# Shaping a nanobody against a Robertmurraya DUF3896 protein

The surface this nanobody covers is mostly helical, with adjoining loops, and mixes hydrophobic side chains with polar and acidic ones. It belongs to the target, a DUF3896 family protein from Robertmurraya.

Target sequence: MEYKERVFVMNYDEIKHDITLKIEGLQKRLDDPDLTPSESEMIQNMIDNYQYISELAEMNHYHRGLL

Starting nanobody: QVQLVESGGGLVQAGGSLRLSCAASGRTLDDYFIGWFRQAQGKEREFVATINWSNGFTYYTNSVKGRFTISRDDATNTVYLQMNSLKPEDTAIYYCAASLLRRGGSGSGPSLISYWGQGTQVTVSS

Co-folded model of the target and the binder:
Amino acid sequence: MEYKERVFVMNYDEIKHDITLKIEGLQKRLDDPDLTPSESEMIQNMIDNYQYISELAEMNHYHRGLL
Amino acid sequence: QVQLVESGGGLVQAGGSLRLSCAASGRTLDDYFIGWFRQAQGKEREFVATINWSNGFTYYTNSVKGRFTISRDDATNTVYLQMNSLKPEDTAIYYCAASLLRRGGSGSGPSLISYWGQGTQVTVSS
Repeated sequence: MEYKERVFVMNYDEIKHDITLKIEGLQKRLDDPDLTPSESEMIQNMIDNYQYISELAEMNHYHRGLL
Repeated sequence: QVQLVESGGGLVQAGGSLRLSCAASGRTLDDYFIGWFRQAQGKEREFVATINWSNGFTYYTNSVKGRFTISRDDATNTVYLQMNSLKPEDTAIYYCAASLLRRGGSGSGPSLISYWGQGTQVTVSS
């Protein structure tokens, strides 16, 4: 019974799940009251980059074949 | 307008290495994510890796993490994908893509503008 391991997991779903977890972890770090402004900016920049990758993966998923 | 030319594909034995190149021309890449997608015969095209041209941020799909490395060369406007420890499952046409998120100034909302190369074949034999 290895169907789950042989079924091709959709690239989009895997990326979206991974990015969601990464953003959640970074958002929790933003809640640290001891963060410096520089640390807070760095964490927000990381969140922004992950959100951008999520948008790119979504575009590839929904717009494949349109170009 | 951005034009992308891939090169470096070929036939390699499992465990081997290849280096793909994506040469970009037409405009500056400062706000672009440049990266790679791949499509195996009979399968959906999938994301592989990308780099933010401005700041070097990288992201990899899990199946290539630790084996593939994406990098950029500002002097030649080229992105590289170093592929190590290749597996037969990596066999695909690899497409370079450049993507820019343009934010609408008023009421339009953001849009994603993407440019694609024509692809380069990578074949990994066991």

All structures here are predicted, and every outcome reflects how a computer model rates the interface, not a measurement. Each trial mutates the parent, meaning the best design so far, and is compared with it. Mutations are always in the binder, and numbering runs sequentially along each chain, without an antibody scheme.

## Trial 1: N55H/Y59K

What do histidine and lysine do together in CDR2? N55H/Y59K scores below the parent. The binder's Y59 lies against the target's I15, I19, Y50 and I53 and hydrogen-bonds to D18, whereas the binder's N55 only grazes the target's N49. The variant has no reliable pose. Losing the tyrosine is a plausible cause, but the mutations are not separated here.

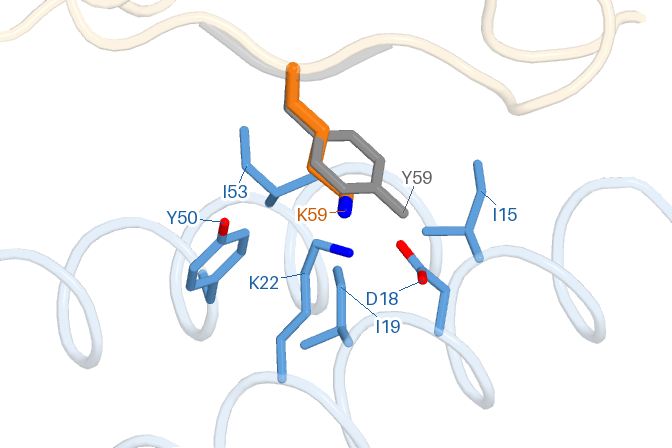
Y59K is overlaid on the parent's pose near target I15, D18, I19, K22, Y50 and I53, with the old side chain gray, the new one orange and target residues blue. The close-ups each come from a single predicted structure, whose polar contacts are dashed; only those that persist from model to model count as bonds in the text.

## Trial 2: Y59L

Can leucine stand in for the CDR2 tyrosine? Y59L is a predicted loss, and the model cannot place it with confidence. Leucine is hydrophobic, but offers neither a broad ring for the target's isoleucines nor a hydroxyl for D18. Hydrophobicity alone appears insufficient.

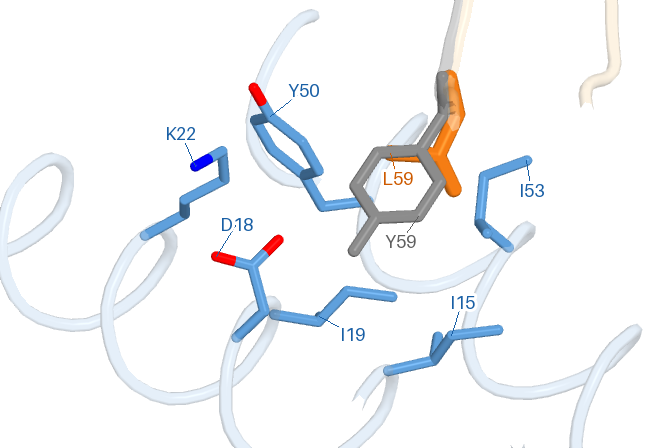
Y59L is overlaid on the parent's pose beside target I15, D18, I19, K22, Y50 and I53.

## Trial 3: R102T/S114A

How do two smaller side chains in CDR3 fare? R102T/S114A is favored by the calculation and becomes the parent. Binder position 102 has no stable contact with the target before or after, and alanine at 114 gives up the serine's faint touch on target M59. The contacts explain neither the gain nor which mutation supplies it.

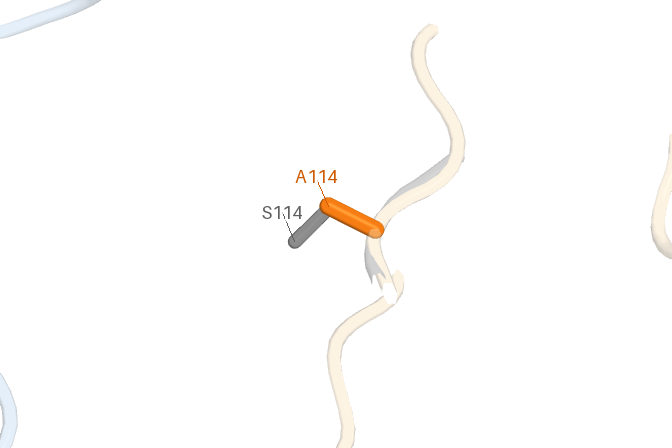
S114A is shown with the old binder laid onto the new pose, and no target residue is near enough to draw.

## Trial 4: F33R

What happens with arginine in CDR1? F33R is far less likely to bind, by the model. The parent's F33 rests on the target's N49, Y52 and I53, while the variant has no dependable pose. A charged group probably suits this largely nonpolar spot poorly, since burying it means shedding water without an acidic partner.

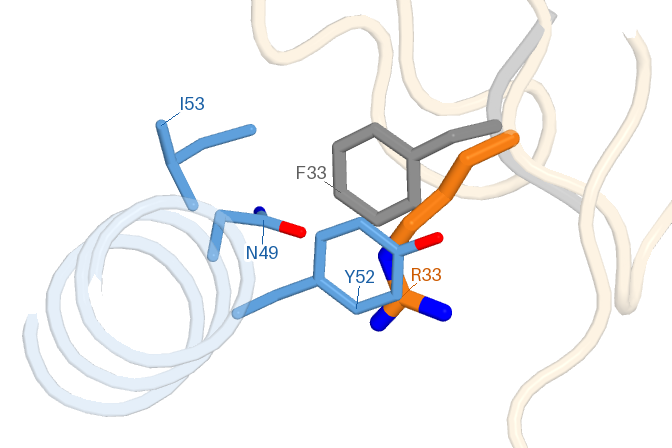
F33R is overlaid on the parent's pose near target N49, Y52 and I53.

## Trial 5: L101R

And arginine in CDR3? L101R is a predicted gain and is carried forward. The leucine lies against the target's Y52 and E55. Arginine keeps the packing on Y52 and forms a salt bridge with E55. Its long stem can apparently do the leucine's job while its positive tip pairs with the acid.

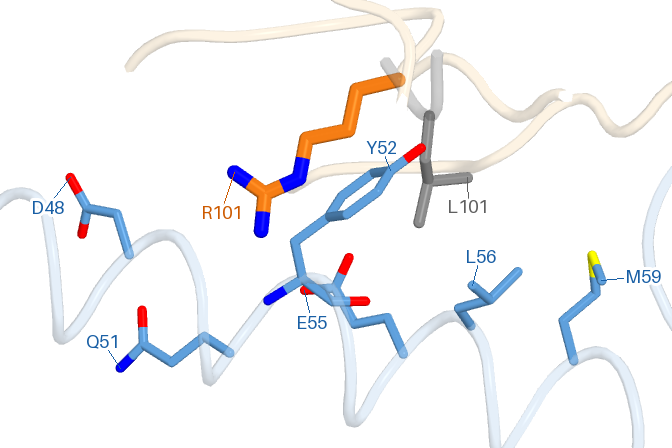
L101R is shown with target D48, Q51, Y52, E55, L56 and M59.

## Trial 6: F33V/Y59W

Does a smaller residue in CDR1 go with a larger ring in CDR2? F33V/Y59W scores far below the parent and yields no convincing pose. Valine has less reach than phenylalanine toward the target's N49, Y52 and I53. Tryptophan is bulkier than tyrosine and lacks its hydroxyl for target D18. Either change, or both, could be responsible.

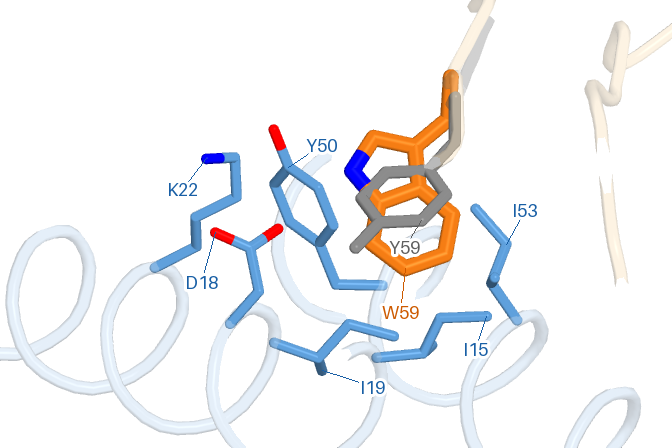
Y59W is overlaid on the parent's pose among target I15, D18, I19, K22, Y50 and I53.

## Trial 7: N52F/S99T

What follows from phenylalanine in CDR2 and threonine in CDR3? N52F/S99T brings a large predicted loss. At binder position 52, a hydrogen bond to target N49 gives way to packing. At 99, threonine leans on target Y52 without the serine's backbone and side-chain hydrogen bonds. The binder's R101 gains a bond to N49, but trading polar contacts for packing seems costly overall. Neither mutation can be singled out.

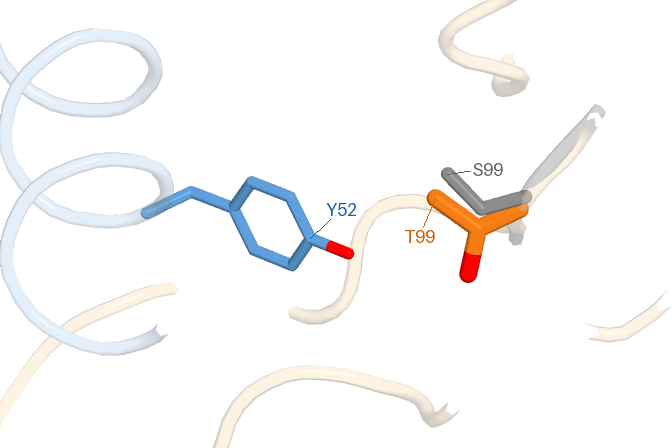
S99T is shown beside target Y52, with the old binder laid onto the new pose.

## Trial 8: S99E

How does glutamate do at that CDR3 position? S99E is strongly disfavored by the calculation, and its placement is uncertain. The parent's serine hydrogen-bonds with target Y52. A longer, charged side chain may not fit such close quarters, and a negative charge may be unwelcome on this acidic helix.

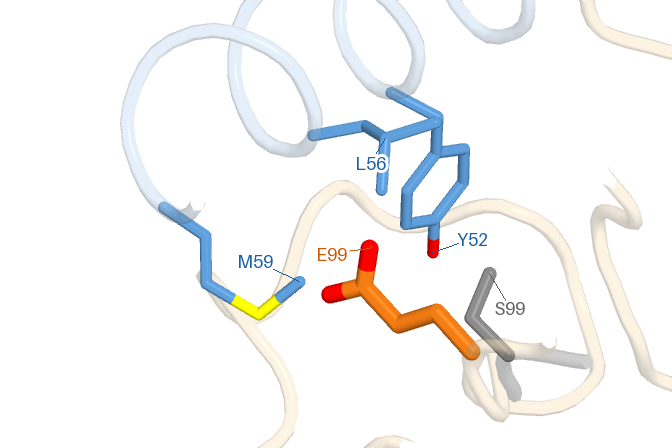
S99E is shown with target Y52, L56 and M59.

## Trial 9: T50I

Can isoleucine replace threonine in CDR2? T50I scores well below the parent. Both side chains touch the target's I53, so the extra hydrophobic bulk finds no new partner. Meanwhile, the backbone hydrogen bond between binder S99 and target Y52 disappears. The larger residue may push the surfaces out of alignment.

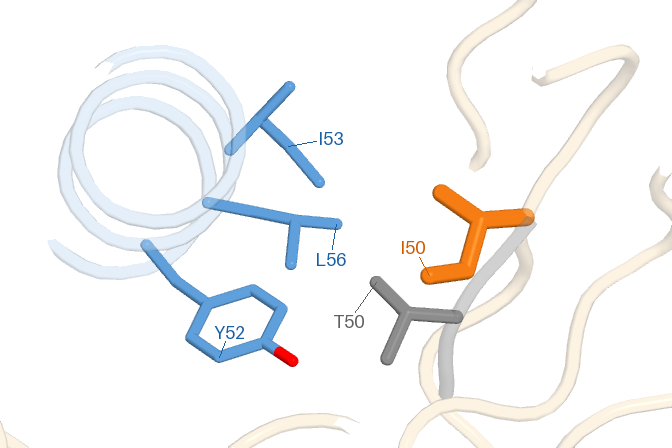
T50I is shown with target Y52, I53 and L56.

## Trial 10: N52R

What does arginine do in CDR2? N52R is more likely to bind, by the model, and becomes the parent. Arginine preserves the asparagine's hydrogen bond to target N49 and adds a salt bridge to D48. That pairing seems to outweigh the packing lost between binder F33 and target N49, and between binder T50 and target I53.

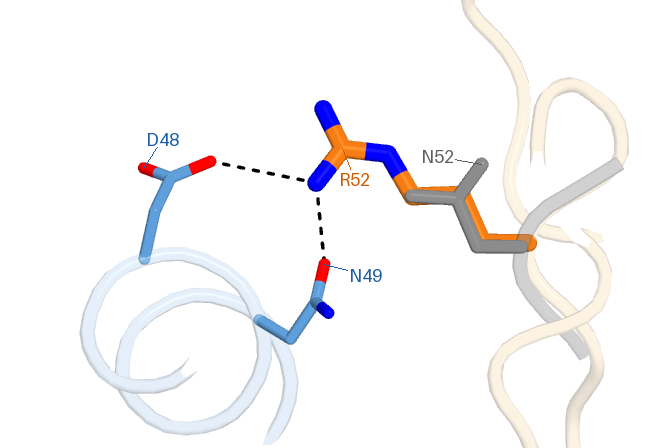
N52R is shown with target D48 and N49.

## Trial 11: Y59S

Is a small hydroxyl side chain enough at position 59? Y59S gives a large predicted loss, with no trustworthy pose. Serine is probably too short to bring its hydroxyl to target D18, and it has no ring to cover I15, I19, Y50 and I53.

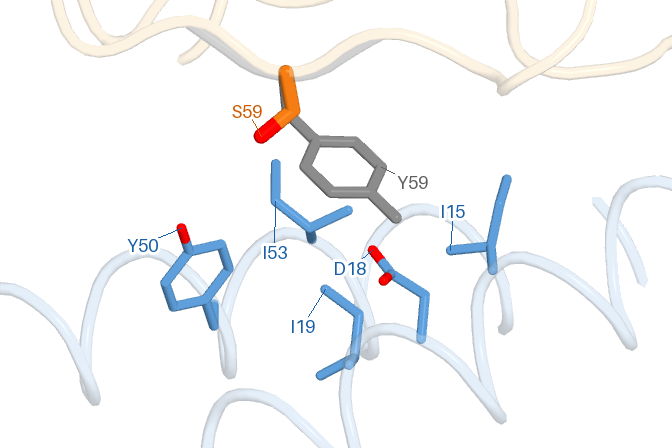
Y59S is overlaid on the parent's pose near target I15, D18, I19, Y50 and I53.

## Trial 12: L112A

What comes of trimming a CDR3 leucine? The calculation strongly disfavors L112A. Leucine spans the target's Y52, E55, L56 and M59, whereas alanine holds no lasting contact. The binder's F37 and F47 also leave L56, and its R52 loses the bridge to D48. New packing by binder T50 on I53 and P110 on E55 does not compensate. The leucine appears to seat the wider interface.

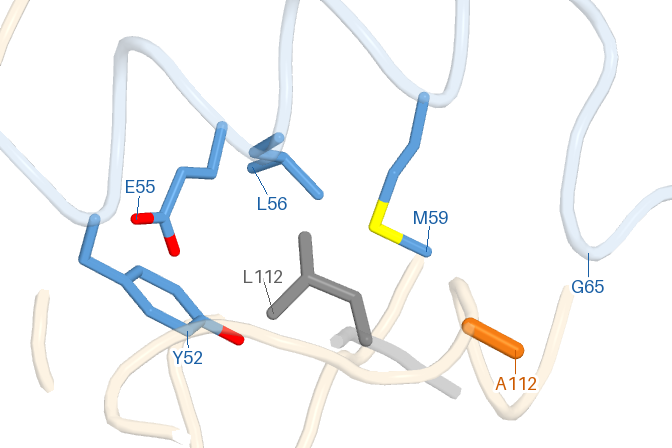
L112A is shown with target Y52, E55, L56, M59 and G65.

## Trial 13: Y115E

How does an acid fare at the end of CDR3? Y115E scores below the parent. Tyrosine rests on the target's terminal L67, and glutamate makes no persistent contact. Although binder W116 picks up L67 and binder E44 meets target M10, the ring's nonpolar packing is probably missed.

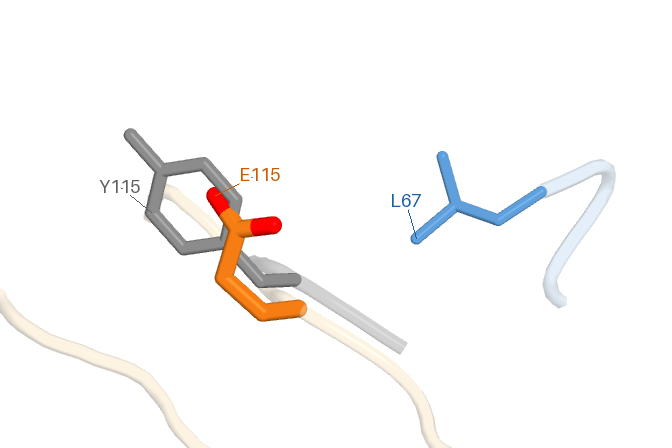
Y115E is shown beside target L67.

## Trial 14: Y59Q

Can glutamine take over at position 59? By the model, Y59Q is much less likely to bind, and no clear pose emerges. An amide could in principle hydrogen-bond to target D18, but it is a poor substitute for a ring against I15, I19, Y50 and I53. Tyrosine seems to serve by doing both jobs.

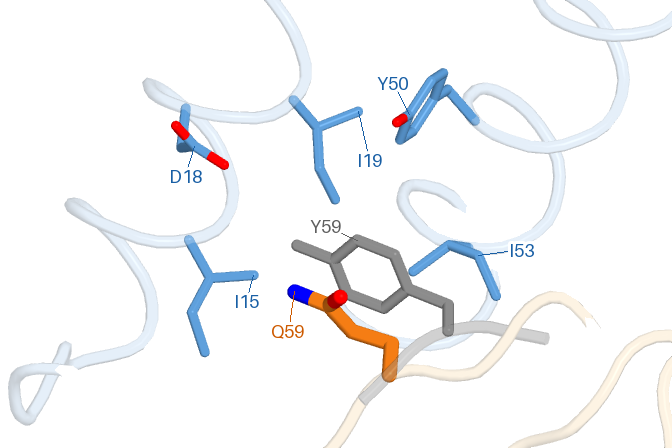
Y59Q is overlaid on the parent's pose beside target I15, D18, I19, Y50 and I53.

## Trial 15: F33L

What does leucine do in CDR1? F33L scores above the parent and replaces it. Leucine retains the packing on target Y52 and I53 and adds L56. Target Y52 also gains a backbone hydrogen bond with binder D31 and packing from binder R52, though it loses its bond to the S99 side chain. Binder N55 now hydrogen-bonds to target N49. A smaller, more flexible hydrophobe may let the loops settle closer.

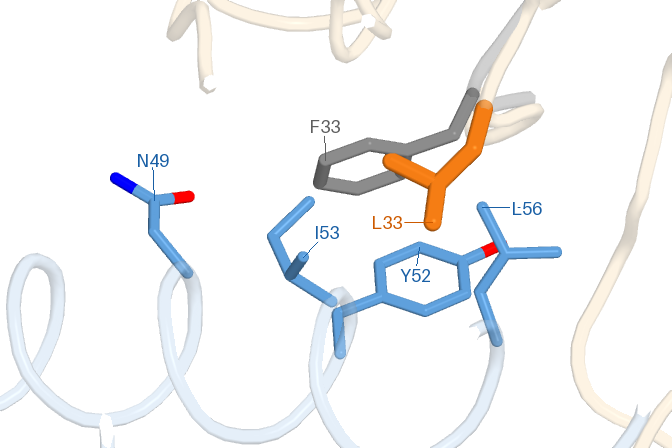
F33L is shown with target N49, Y52, I53 and L56.

## Trial 16: L33A/R52K

What about alanine in CDR1 with lysine in CDR2? L33A/R52K is a large predicted loss. Alanine touches target Y52 and forms a backbone hydrogen bond with it, but leaves I53 and L56. Lysine keeps the contacts with target N49 and Y52, yet misses the salt bridge to D48. Elsewhere, binder D31 loses Y52, F47 loses L56, and R101 loses its own bridge to D48. Both packing and charge pairing suffer, so the cost cannot be assigned to one mutation.

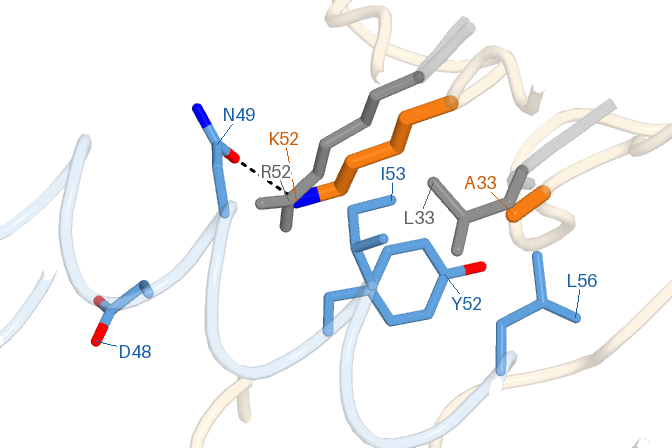
L33A/R52K is shown with target D48, N49, Y52, I53 and L56.

## Trial 17: L100I

Does swapping leucine for its isomer in CDR3 matter? L100I scores about level with the parent, which is retained. Either side chain only brushes target Y52, which may explain the tolerance. The backbone hydrogen bond between binder R101 and target Y52 goes without evident cost.

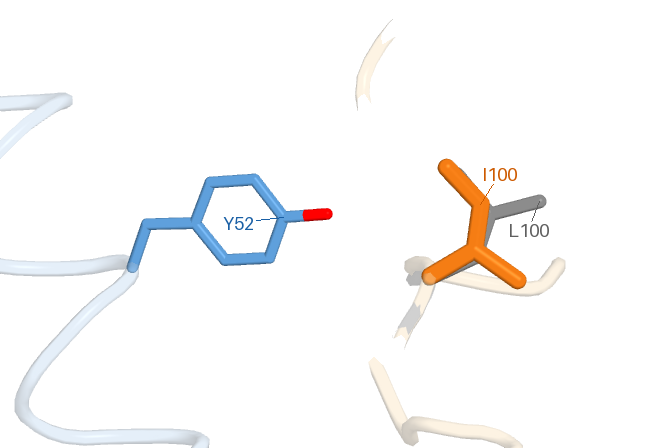
L100I is shown beside target Y52.

## Trial 18: R52L

Can leucine replace the CDR2 arginine? R52L is heavily disfavored by the calculation and has no well-defined pose. Arginine bridges to target D48, hydrogen-bonds to N49 and lies against Y52. Leucine could offer only the packing, suggesting that this position depends on polar contacts.

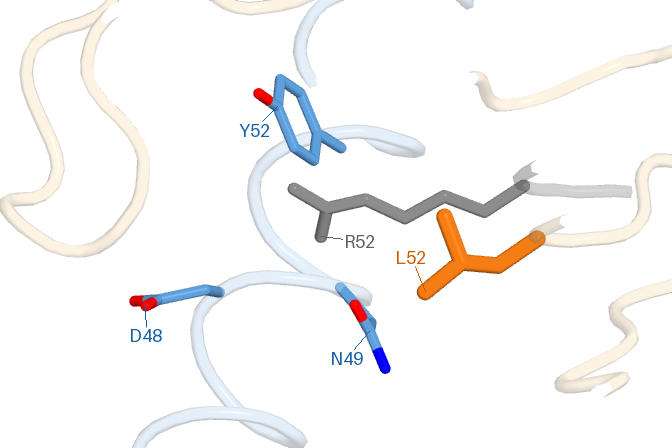
R52L is shown with target D48, N49 and Y52.

## The resulting design

The best design overall comes from trial 15 and carries F33L/N52R/L101R/R102T/S114A. It scores far above the starting nanobody, and its predicted interface is confident.

Final nanobody: QVQLVESGGGLVQAGGSLRLSCAASGRTLDDYLIGWFRQAQGKEREFVATIRWSNGFTYYTNSVKGRFTISRDDATNTVYLQMNSLKPEDTAIYYCAASLRTRGGSGSGPSLIAYWGQGTQVTVSS

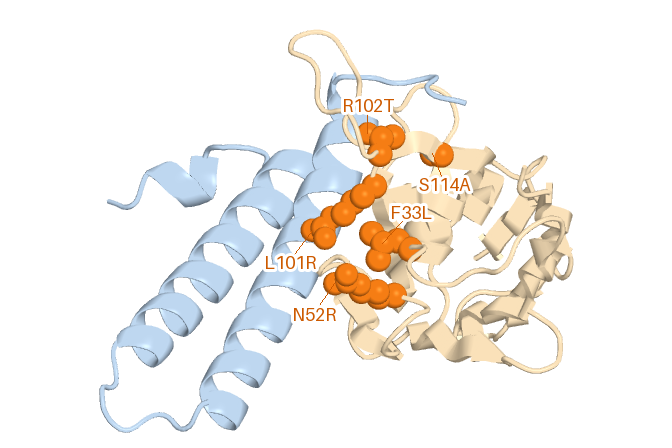
The whole final complex shows the target in pale blue, the binder in pale orange and the side chains that differ from the start as orange spheres.

## What this target wants from a binder

The predictions favor well-fitted hydrophobic packing around the target's Y52, I53, L56 and M59. Leucines at binder positions 33 and 112 provide it, supported by framework F37 and F47. Size seems to matter: leucine outscores phenylalanine at 33, threonine outscores isoleucine at 50, and alanine at 112 is strongly disfavored.

Beside that patch, the model favors arginines at binder positions 52 and 101, which pair with the target's D48 and, for 101, also E55. At 52, the preferred side chains also hydrogen-bond to target N49. Positive charge seems to need an acidic partner, since arginine at 33 scores poorly.

At binder position 59, the predictions favor tyrosine, with its ring on target I15, I19, Y50 and I53 and its hydroxyl on D18. Leucine, serine and glutamine each score below it. They also favor keeping serine at 99 and tyrosine at 115, and avoiding glutamate at either, while position 100 tolerates leucine or isoleucine. The T102/A114 pair is favored too, though the contacts give no clear reason.